# Designing a minibinder against a Methylobacterium sodium:calcium antiporter

The binder covers a strand surface rich in aromatic side chains, the helix beside it, and neighbouring loops that carry many charges. This surface belongs to a sodium:calcium antiporter from Methylobacterium, and the sequence used may be just one domain of it.

Target sequence: MLKYALPFLACLMVVAATSAELQQPPTTAERAARIEALVSKAAALVEARGRAVFSEFRKRDSEWRFGEFYLFSVDFDGKILLNVEFPLREGTIRLKEKDADGNRYVEEFIEVARTSGSGWVDYMFPKPGQRYPSVKWSYIKSTTVDGTPALIGAGFYPD

The starting minibinder has 74 residues, with two helices and long loops.

Starting sequence: MDIKDLTDEELVEYMRKKRKEKRVTKKALEEYVEILRRSNETGEILDDKSPLDNPENLTDDEDAYDYSSSDLLR

This is the structural model for those sequences.
């Protein structure tokens, strides 16, 4: 009778061991491809449904918001239309904002969206909940938000 | 450049080279971080002139912030 309880505790230990130590972190290429796919999907949804889809992008623990991943959107005047992890930036114009290296990274987002339609931009920005900026790489894609030209993006923090 | 064609090692080296283009004092970085924190928490617009753009805040000495490590503070 009591010996059957010991196998049950051993099963719990095995589950813990298999979840943590055997996983490999994603490569840069794998992270980039996933972000490109998610941003492209988000751009198409925004094109089709406008700002109404933003509520879906805010949902915690969804395909749109997990770990350090979150979506943002900016119009071509530099107005923040969406920033899931820094929502108090929404509605403000950040065209001239400089990152920790002095680069006007919002202007670069817009330039990429206008000239290439999509592309990667590196800049300095805090991780969610972090005080200091970290290096961030974001994929930017041109879209339209309720008829207004814009971009949508997301990225990762290599460090 | 297409980032998805980079190895992890190539990405790190690219970022290291890019960070060496500018070195800023620790004091100037602390001022910027406080401005950024306030801006992110209240929506207050950052000045269009960063303390990190002031030439007096650039330096080669040991007080410079070094982005080549993942350590953000000492």
């Amino acid at each position: 009778m009591l010996k059957y309880a010991l196998p049950f505790l051993a099963c719990l230990m095995v589950v813990a061991a298999t979840s943590a130590e055997l996983q490999q972190p994603p490569t840069t290429a794998e992270r980039a491809a996933r972000i490109e796919a998610l941003v492209s999907k988000a751009a198409a949804l925004v094109e089709a449904r406008g700002r109404a889809v933003f509520s879906e992008f805010r949902k915690r623990d969804s395909e749109w918001r997990f770990g350090e991943f979150y979506l943002f959107s900016v119009d071509f005047d530099g107005k923040i239309l969406l920033n899931v992890e820094f929502p108090l930036r929404e509605g403000t114009i950040r065209l001239k904002e400089k990152d920790a290296d002095g680069n006007r990274y919002v202007e670069e987002f817009i330039e990429v969206a206008r000239t290439s339609g999509s592309g990667w931009v590196d800049y300095m920005f805090p991780k969610p909940g972090q005080r200091y900026p970290s290096v961030k790489w974001s994929y930017i894609k041109s879209t339209t938000v309720d008829g207004t030209p814009a971009l949508i993006g997301a990225g990762f923090y290599p460090d | 450049m297409d980032i998805k064609d980079l190895t992890d090692e190539e990405l790190v080296e690219y970022m290291r080279k890019k960070r060496k283009e500018k070195r800023v004092t620790k004091k100037a970085l602390e001022e910027y971080v406080e401005i950024l924190r306030r801006s992110n928490e209240t929506g207050e617009i950052l000045d269009d002139k960063s303390p990190l753009d002031n030439p007096e805040n650039l330096t080669d000495d040991e007080d410079a912030y070094d982005y080549s490590s993942s350590d953000l503070l000492r």

All structures and binding outcomes here are predictions, untested by experiment. Each round applies script-chosen edits to the baseline, the best binder so far.

## Round 1

With Ile3Pro and Asp8Trp, the design is predicted to bind better, and it becomes the baseline. Pro3 keeps the isoleucine's place against target Trp120, Trp137 and Phe156. Trp8 trades hydrogen bonds to target Thr28 for contact with target Pro158. Extra nonpolar burial may help, but neither edit is tested alone.

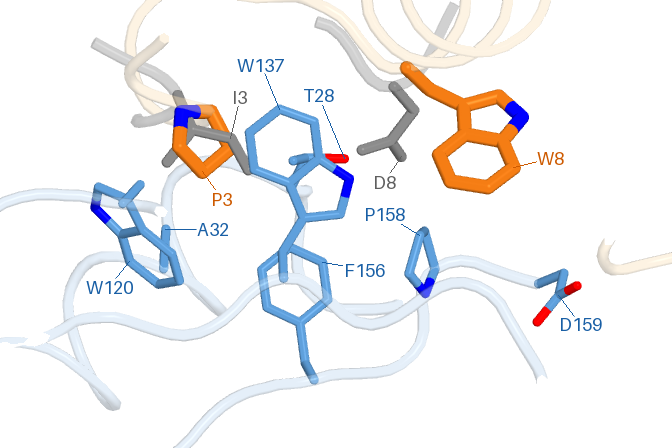
Ile3Pro and Asp8Trp near target Thr28, Trp137 and Pro158, with old side chains gray, new ones orange and target residues blue. Here and below, any dashes link polar atoms that lie close in one sampled model; the discussion ignores those that don't recur across predictions.

## Round 2

Lys4Phe and Asn40Arg make predicted binding far worse and are discarded. In the baseline, Lys4 forms a salt bridge with target Glu36, while Asn40 rests on target Phe86 and hydrogen-bonds to target Arg89. Two adjacent arginines might repel, but the edited binder cannot be placed reliably enough to tell.

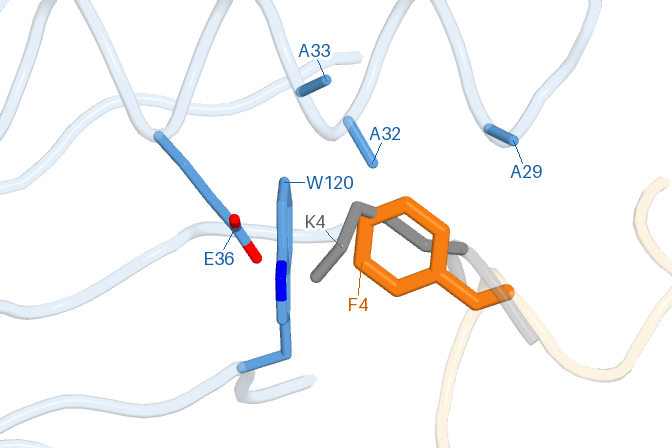
Lys4Phe with target Ala29, Ala32, Ala33 and Glu36.

## Round 3

Met15Thr, Leu29Tyr and Lys49Phe give a design predicted to bind better, so all three carry forward. The smaller Thr15 keeps target Val135 but no longer reaches target Pro158. Tyr29 lies against target Tyr132, as the leucine does, and Phe49 only grazes target Lys98. Binder Leu6 and Trp8 gain backbone hydrogen bonds to target Thr28, which may contribute.

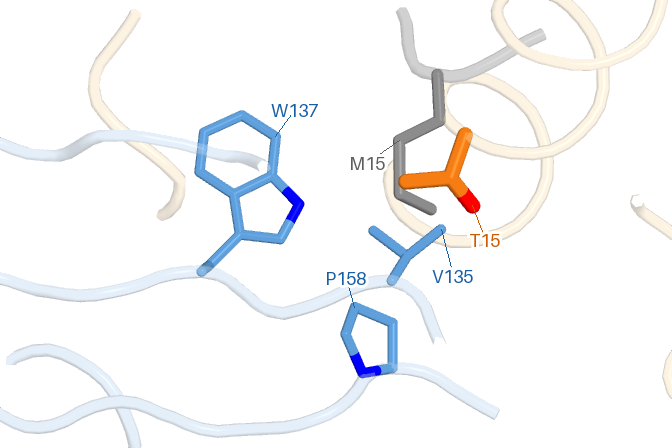
Met15Thr beside target Val135, Trp137 and Pro158.

## Round 4

After Trp8Pro, Val24Lys and Val33Tyr, the binder is predicted to bind far worse, and the baseline stands. Pro8 retains target Pro158 but loses target Thr28, Arg31 and Phe156, while position 24 stays off the interface. Tyr33 leaves target Arg131 and Tyr132 for Ala100 and Pro133. Binder Tyr29 and Glu30 also lose target Tyr132, suggesting that the bulky ring unseats this part of helix 2.

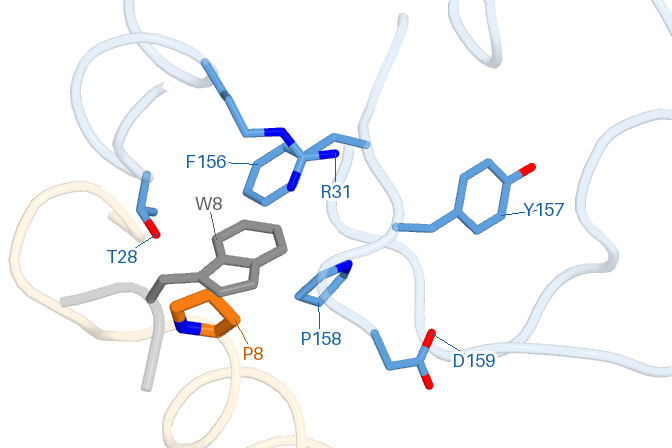
Trp8Pro with target Thr28, Arg31, Phe156 and Pro158.

## Round 5

Met1Trp, Leu6Asn and Pro51Leu worsen predicted binding and are dropped. Each position loses a target partner: Met1 its contact with Trp137, Leu6 its backbone hydrogen bond to Thr28, and Pro51 its contact with Ala100. None of the replacements finds a lasting contact, so several small losses may add up.

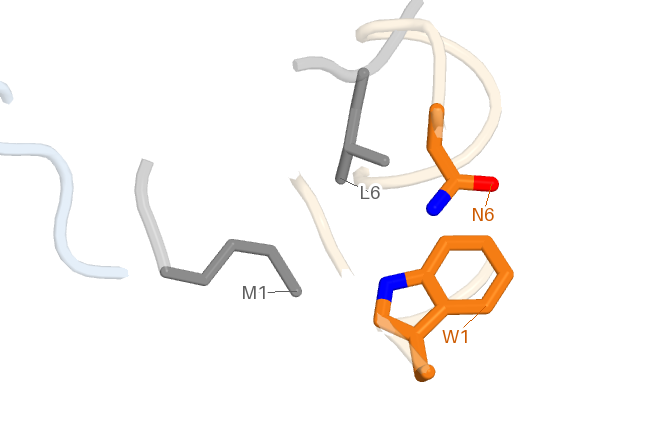
Met1Trp and Leu6Asn, with the old binder overlaid on the new pose and no target residue near enough to draw.

## Round 6

A design carrying Glu41Leu and Asp53Ala is predicted to bind far worse and is not kept. Position 41 only brushes target Leu88 either way. Alanine cannot replace the salt bridge from binder Asp53 to target Lys98, and binder Tyr32 loses its hydrogen bond to that lysine's backbone. The missing carboxylate is the likelier cause.

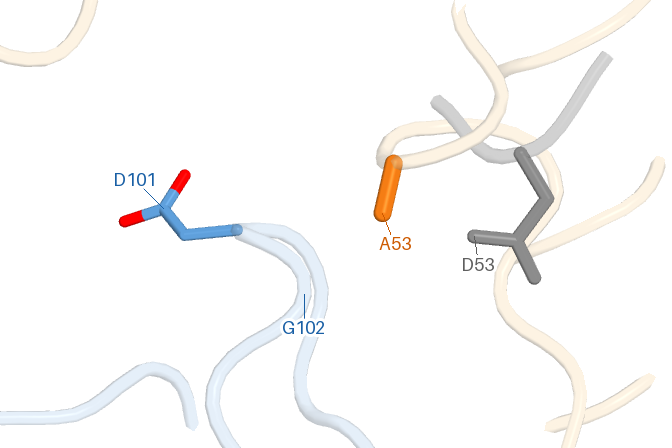
Asp53Ala near target Asp101 and Gly102, with the old binder overlaid on the new pose.

## Round 7

Leu6Phe and Pro51Ser leave predicted binding about the same, and the baseline stays. Phe6 keeps the hydrogen bond to target Thr28, which is made through the binder's backbone. Ser51 gives up target Ala100, but binder Leu52 picks it up. Binder Asp48 loses its salt bridges, perhaps offset by binder Phe49 settling against target Glu97 and Lys98.

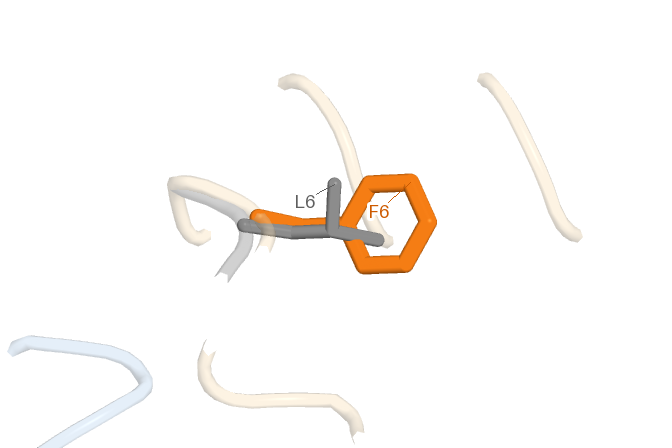
Leu6Phe, with no target residue near enough to draw.

## Round 8

Trp8Asp and Lys20Pro produce a binder predicted to bind better, which becomes the baseline. Asp8 gives up the tryptophan's broad packing and hydrogen-bonds to target Thr28. Position 20, previously free, now touches target Asp101, and binder Arg19 forms a salt bridge with that aspartate. Proline restricts the backbone and may hold this loop in a useful shape.

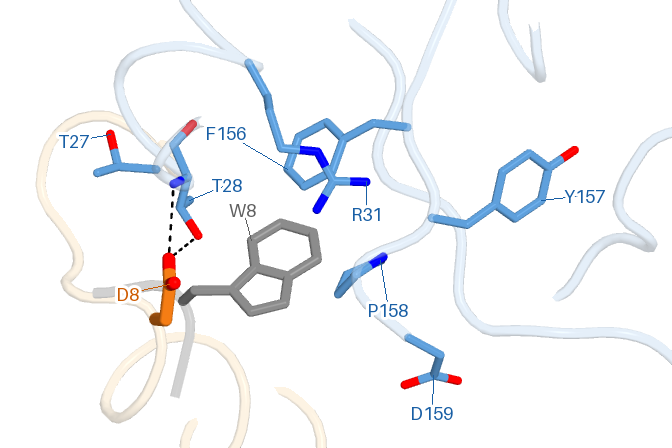
Trp8Asp with target Thr28, Arg31, Phe156 and Pro158.

## Round 9

With Met1Ala, Asn40Ile and Leu72Val, the design is predicted to bind worse and is set aside. Ala1 still meets target Trp137, and Val72 loses only a faint contact with target Asp159. Ile40 keeps target Phe86 and adds target Pro126, but its side chain cannot hydrogen-bond to target Arg89. The site may prefer a neutral polar group.

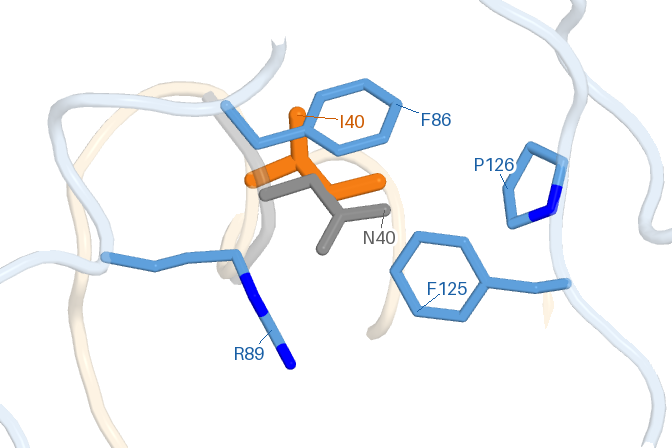
Asn40Ile among target Phe86, Arg89, Phe125 and Pro126.

## Round 10

Pro3Ile, Val33Ala and Leu46Phe make little difference to predicted binding and are not adopted. Ile3 keeps the aromatic contacts and adds target Thr28 and Ala32. The shorter Ala33 holds target Tyr132 but loses target Arg131, while position 46 stays on target Glu97. Gains and losses may cancel.

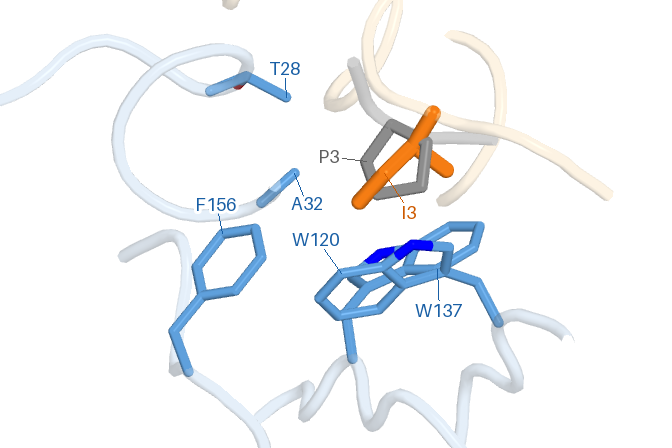
Pro3Ile with target Thr28, Ala32, Trp120, Trp137 and Phe156.

## Round 11

Pro3Asn, Asp8Ile and Tyr32Thr yield a design predicted to bind far worse, so the baseline remains. The pose shifts: polar Asn3 leaves target Trp120, Trp137 and Phe156, and Ile8 moves there from its hydrogen-bonding site at target Thr28. That patch seems to attract whichever nonpolar side chain is available. Thr32 also loses the tyrosine's hydrogen bonds to the backbone of target Lys98 and Ala100, probably for lack of reach.

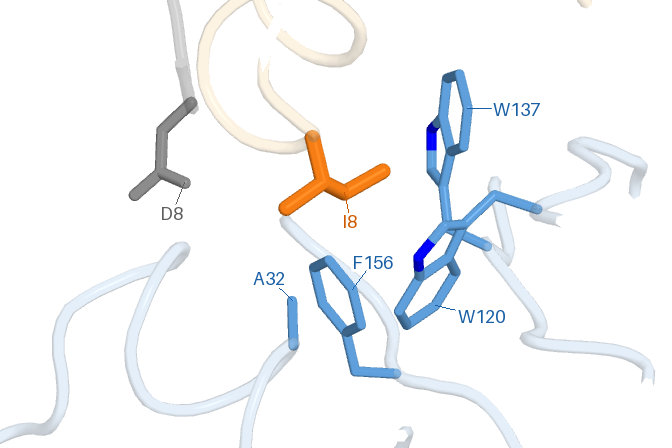
Asp8Ile near target Trp120, Trp137 and Phe156, with the old binder overlaid on the new pose.

## Round 12

Given Leu11Phe and Pro51Ala, the binder is predicted to bind worse, and neither edit is kept. Phe11 retains target Trp137, Phe156 and Pro158 and adds target Thr28, but binder Pro3 loses target Phe156. The larger ring may crowd this shared patch. Ala51 also lets go of target Ala100.

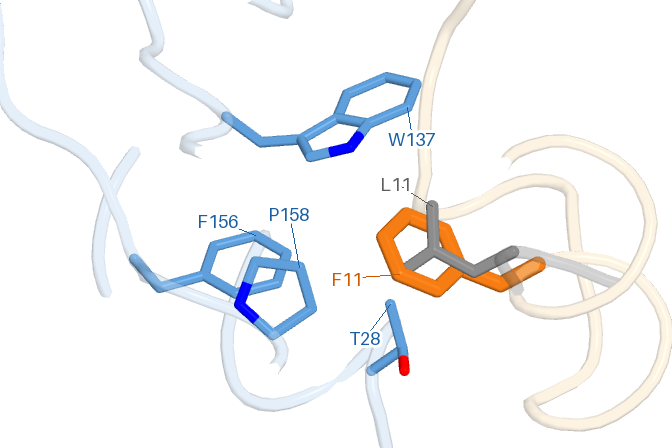
Leu11Phe against target Thr28, Trp137, Phe156 and Pro158.

## Round 13

Tyr29Phe, Glu30Asp and Asp47Glu lead to worse predicted binding and are discarded. Phe29 keeps target Tyr132 and adds target Ala100 and Pro133, while position 47 remains marginal. Asp30 still hydrogen-bonds to target Tyr132 but loses its packing there and the salt bridge to target Arg131. Being one carbon shorter, aspartate may be unable to serve both partners.

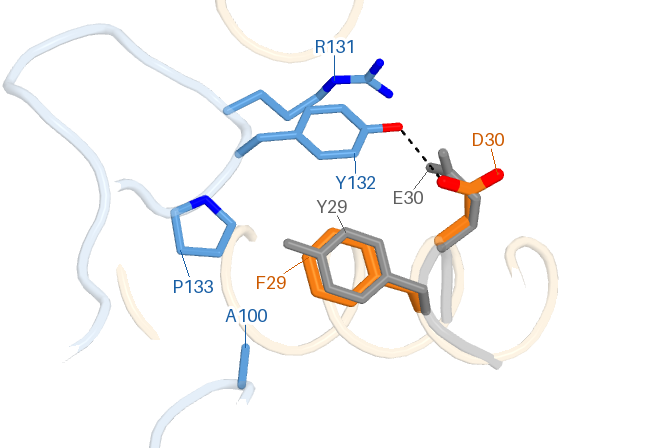
Tyr29Phe and Glu30Asp with target Ala100, Arg131, Tyr132 and Pro133.

## Round 14

The design with Lys4Ile and Tyr29Leu is predicted to bind far worse and is dropped. Ile4 touches only target Ala33, losing target Ala29, Ala32 and the salt bridge to target Glu36. Leu29 still meets target Tyr132. The visible losses lie mostly at position 4, though removing the ring at position 29 may also matter.

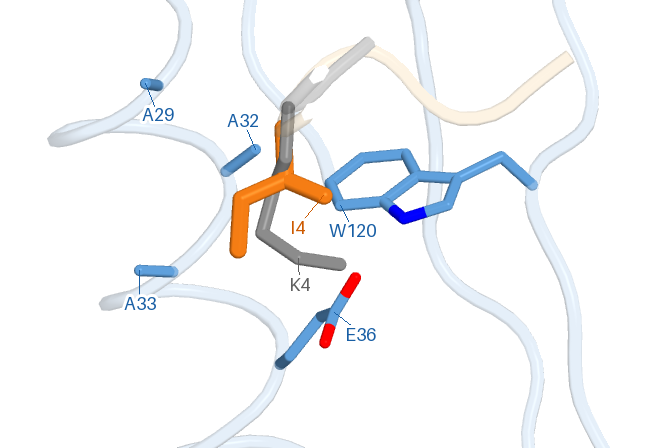
Lys4Ile beside target Ala29, Ala32, Ala33 and Glu36.

## Round 15

Glu41Val and Asp48Gln make predicted binding far worse, leaving the baseline in place. Position 41 again only skims target Leu88. Asp48 forms salt bridges with target Lys98 and Arg104 and a backbone hydrogen bond with target Lys96, and neutral Gln48 keeps none of them. Binder Glu44 and Leu46 lose contacts too, suggesting that a longer stretch of loop loosens.

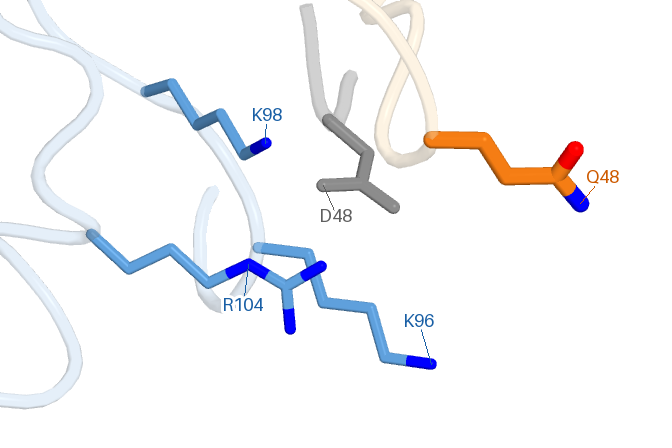
Asp48Gln with target Lys96, Lys98 and Arg104.

## Round 16

With Pro3Ile and Ile35Arg, the binder is predicted to bind better, and both edits enter the baseline. Ile3 adds target Ala32 to its aromatic contacts, while binder Lys4 draws away from the target helix and binder Asp2 no longer sits near the like-charged target Glu36. Position 35 has no stable target contact before or after. Pro3Ile also appears in round 10 without a net gain, so the contacts explain this result only partly.

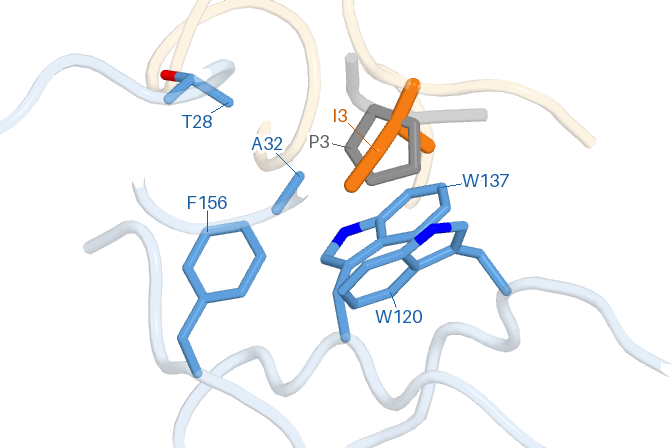
Pro3Ile near target Ala32, Trp120, Trp137 and Phe156.

## Round 17

Lys18Thr and Glu34Ile give a design predicted to bind far worse, which is not kept. Thr18 loses the salt bridge to target Asp122, and Ile34 loses a light contact with target Arg131. The pose shifts, and binder Asp8 parts from target Arg31 and Pro158. Lys18 plausibly helps hold helix 1 in register.

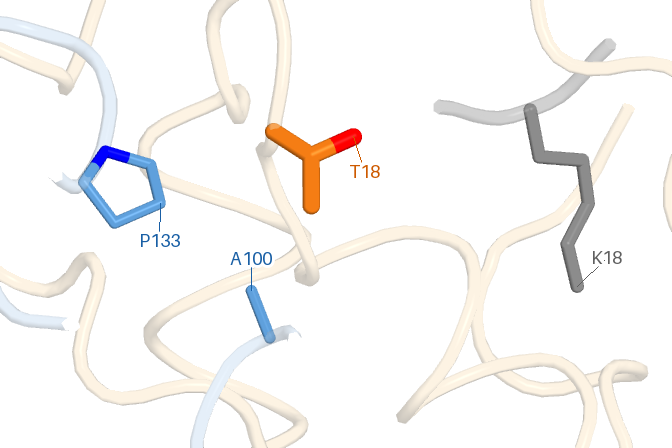
Lys18Thr near target Ala100 and Pro133, with the old binder overlaid on the new pose.

## Round 18

After Met1Phe, Lys4Val and Arg37Phe, predicted binding is far worse, and the baseline stands. Phe1 keeps target Trp137 and adds a backbone hydrogen bond with target Trp120. Positions 4 and 37, previously marginal or free, now meet target Ala32 and Arg131 respectively. These gains do not explain the result, but binder Asp8 losing target Arg31 and Pro158 again may contribute.

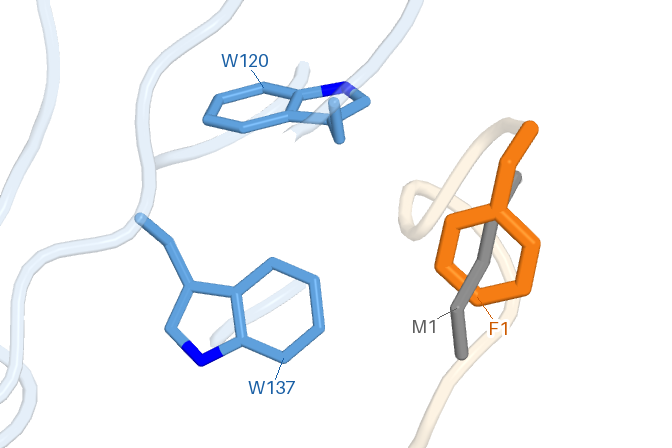
Met1Phe with target Trp120 and Trp137.

## Round 19

With Ile3Pro, Leu36Met and Leu46Phe, the design is predicted to bind about as well as the baseline, which is retained. Positions 3 and 46 keep their target partners, and Met36 touches target Phe125 as well as the original Pro126. These sites appear to tolerate some exchange among nonpolar side chains.

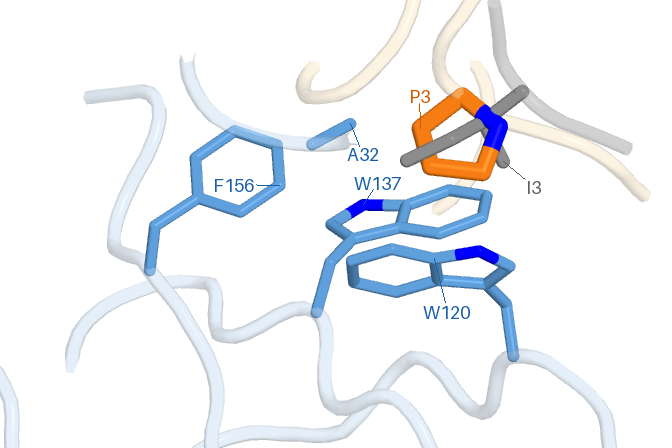
Ile3Pro with target Ala32, Trp120, Trp137 and Phe156.

## The resulting design

The best design overall comes from round 16 and is predicted to bind far better than the start, with a confidently modelled interface. It carries Met15Thr, Lys20Pro, Leu29Tyr, Ile35Arg and Lys49Phe. Positions 3 and 8 are back to their starting residues.

Final sequence: MDIKDLTDEELVEYTRKKRPEKRVTKKAYEEYVERLRRSNETGEILDDFSPLDNPENLTDDEDAYDYSSSDLLR

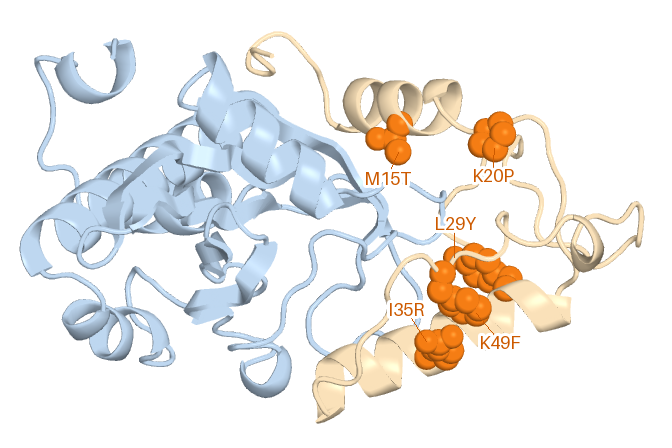
The final complex, with the target pale blue, the binder pale orange and side chains that differ from the start as orange spheres.

## What this target wants

Every round combines edits, so preferences at single positions are inferences. On the target patch formed by Trp120, Trp137 and Phe156, the predictions favor medium-sized nonpolar side chains: isoleucine or proline at binder position 3 and leucine at 11. Binder positions 36 and 46 accept more than one nonpolar residue.

Around that patch, they favor complementary charges with enough reach. Binder Asp8 pairs with target Arg31, Lys18 with target Asp122, Arg19 with target Asp101, Glu30 with target Arg131, Asp48 with target Arg104, and Asp53 with target Lys98. They also favor side chains that both pack and hydrogen-bond, such as binder Tyr32 on the target loop from Lys98 to Ala100, and binder Asn40 at target Phe86 and Arg89.

The predictions disfavor designs that neutralize or shorten the charged residues at binder positions 18, 30, 48 and 53, put a polar residue at 3, shrink Tyr32, or place aromatic rings at 11 or 33. Every design with a hydrophobic replacement for binder Lys4 is predicted to bind far worse, even when the lysine hardly touches the target. New contacts at an edited site are therefore a poor guide unless the rest of the modelled interface stays in place.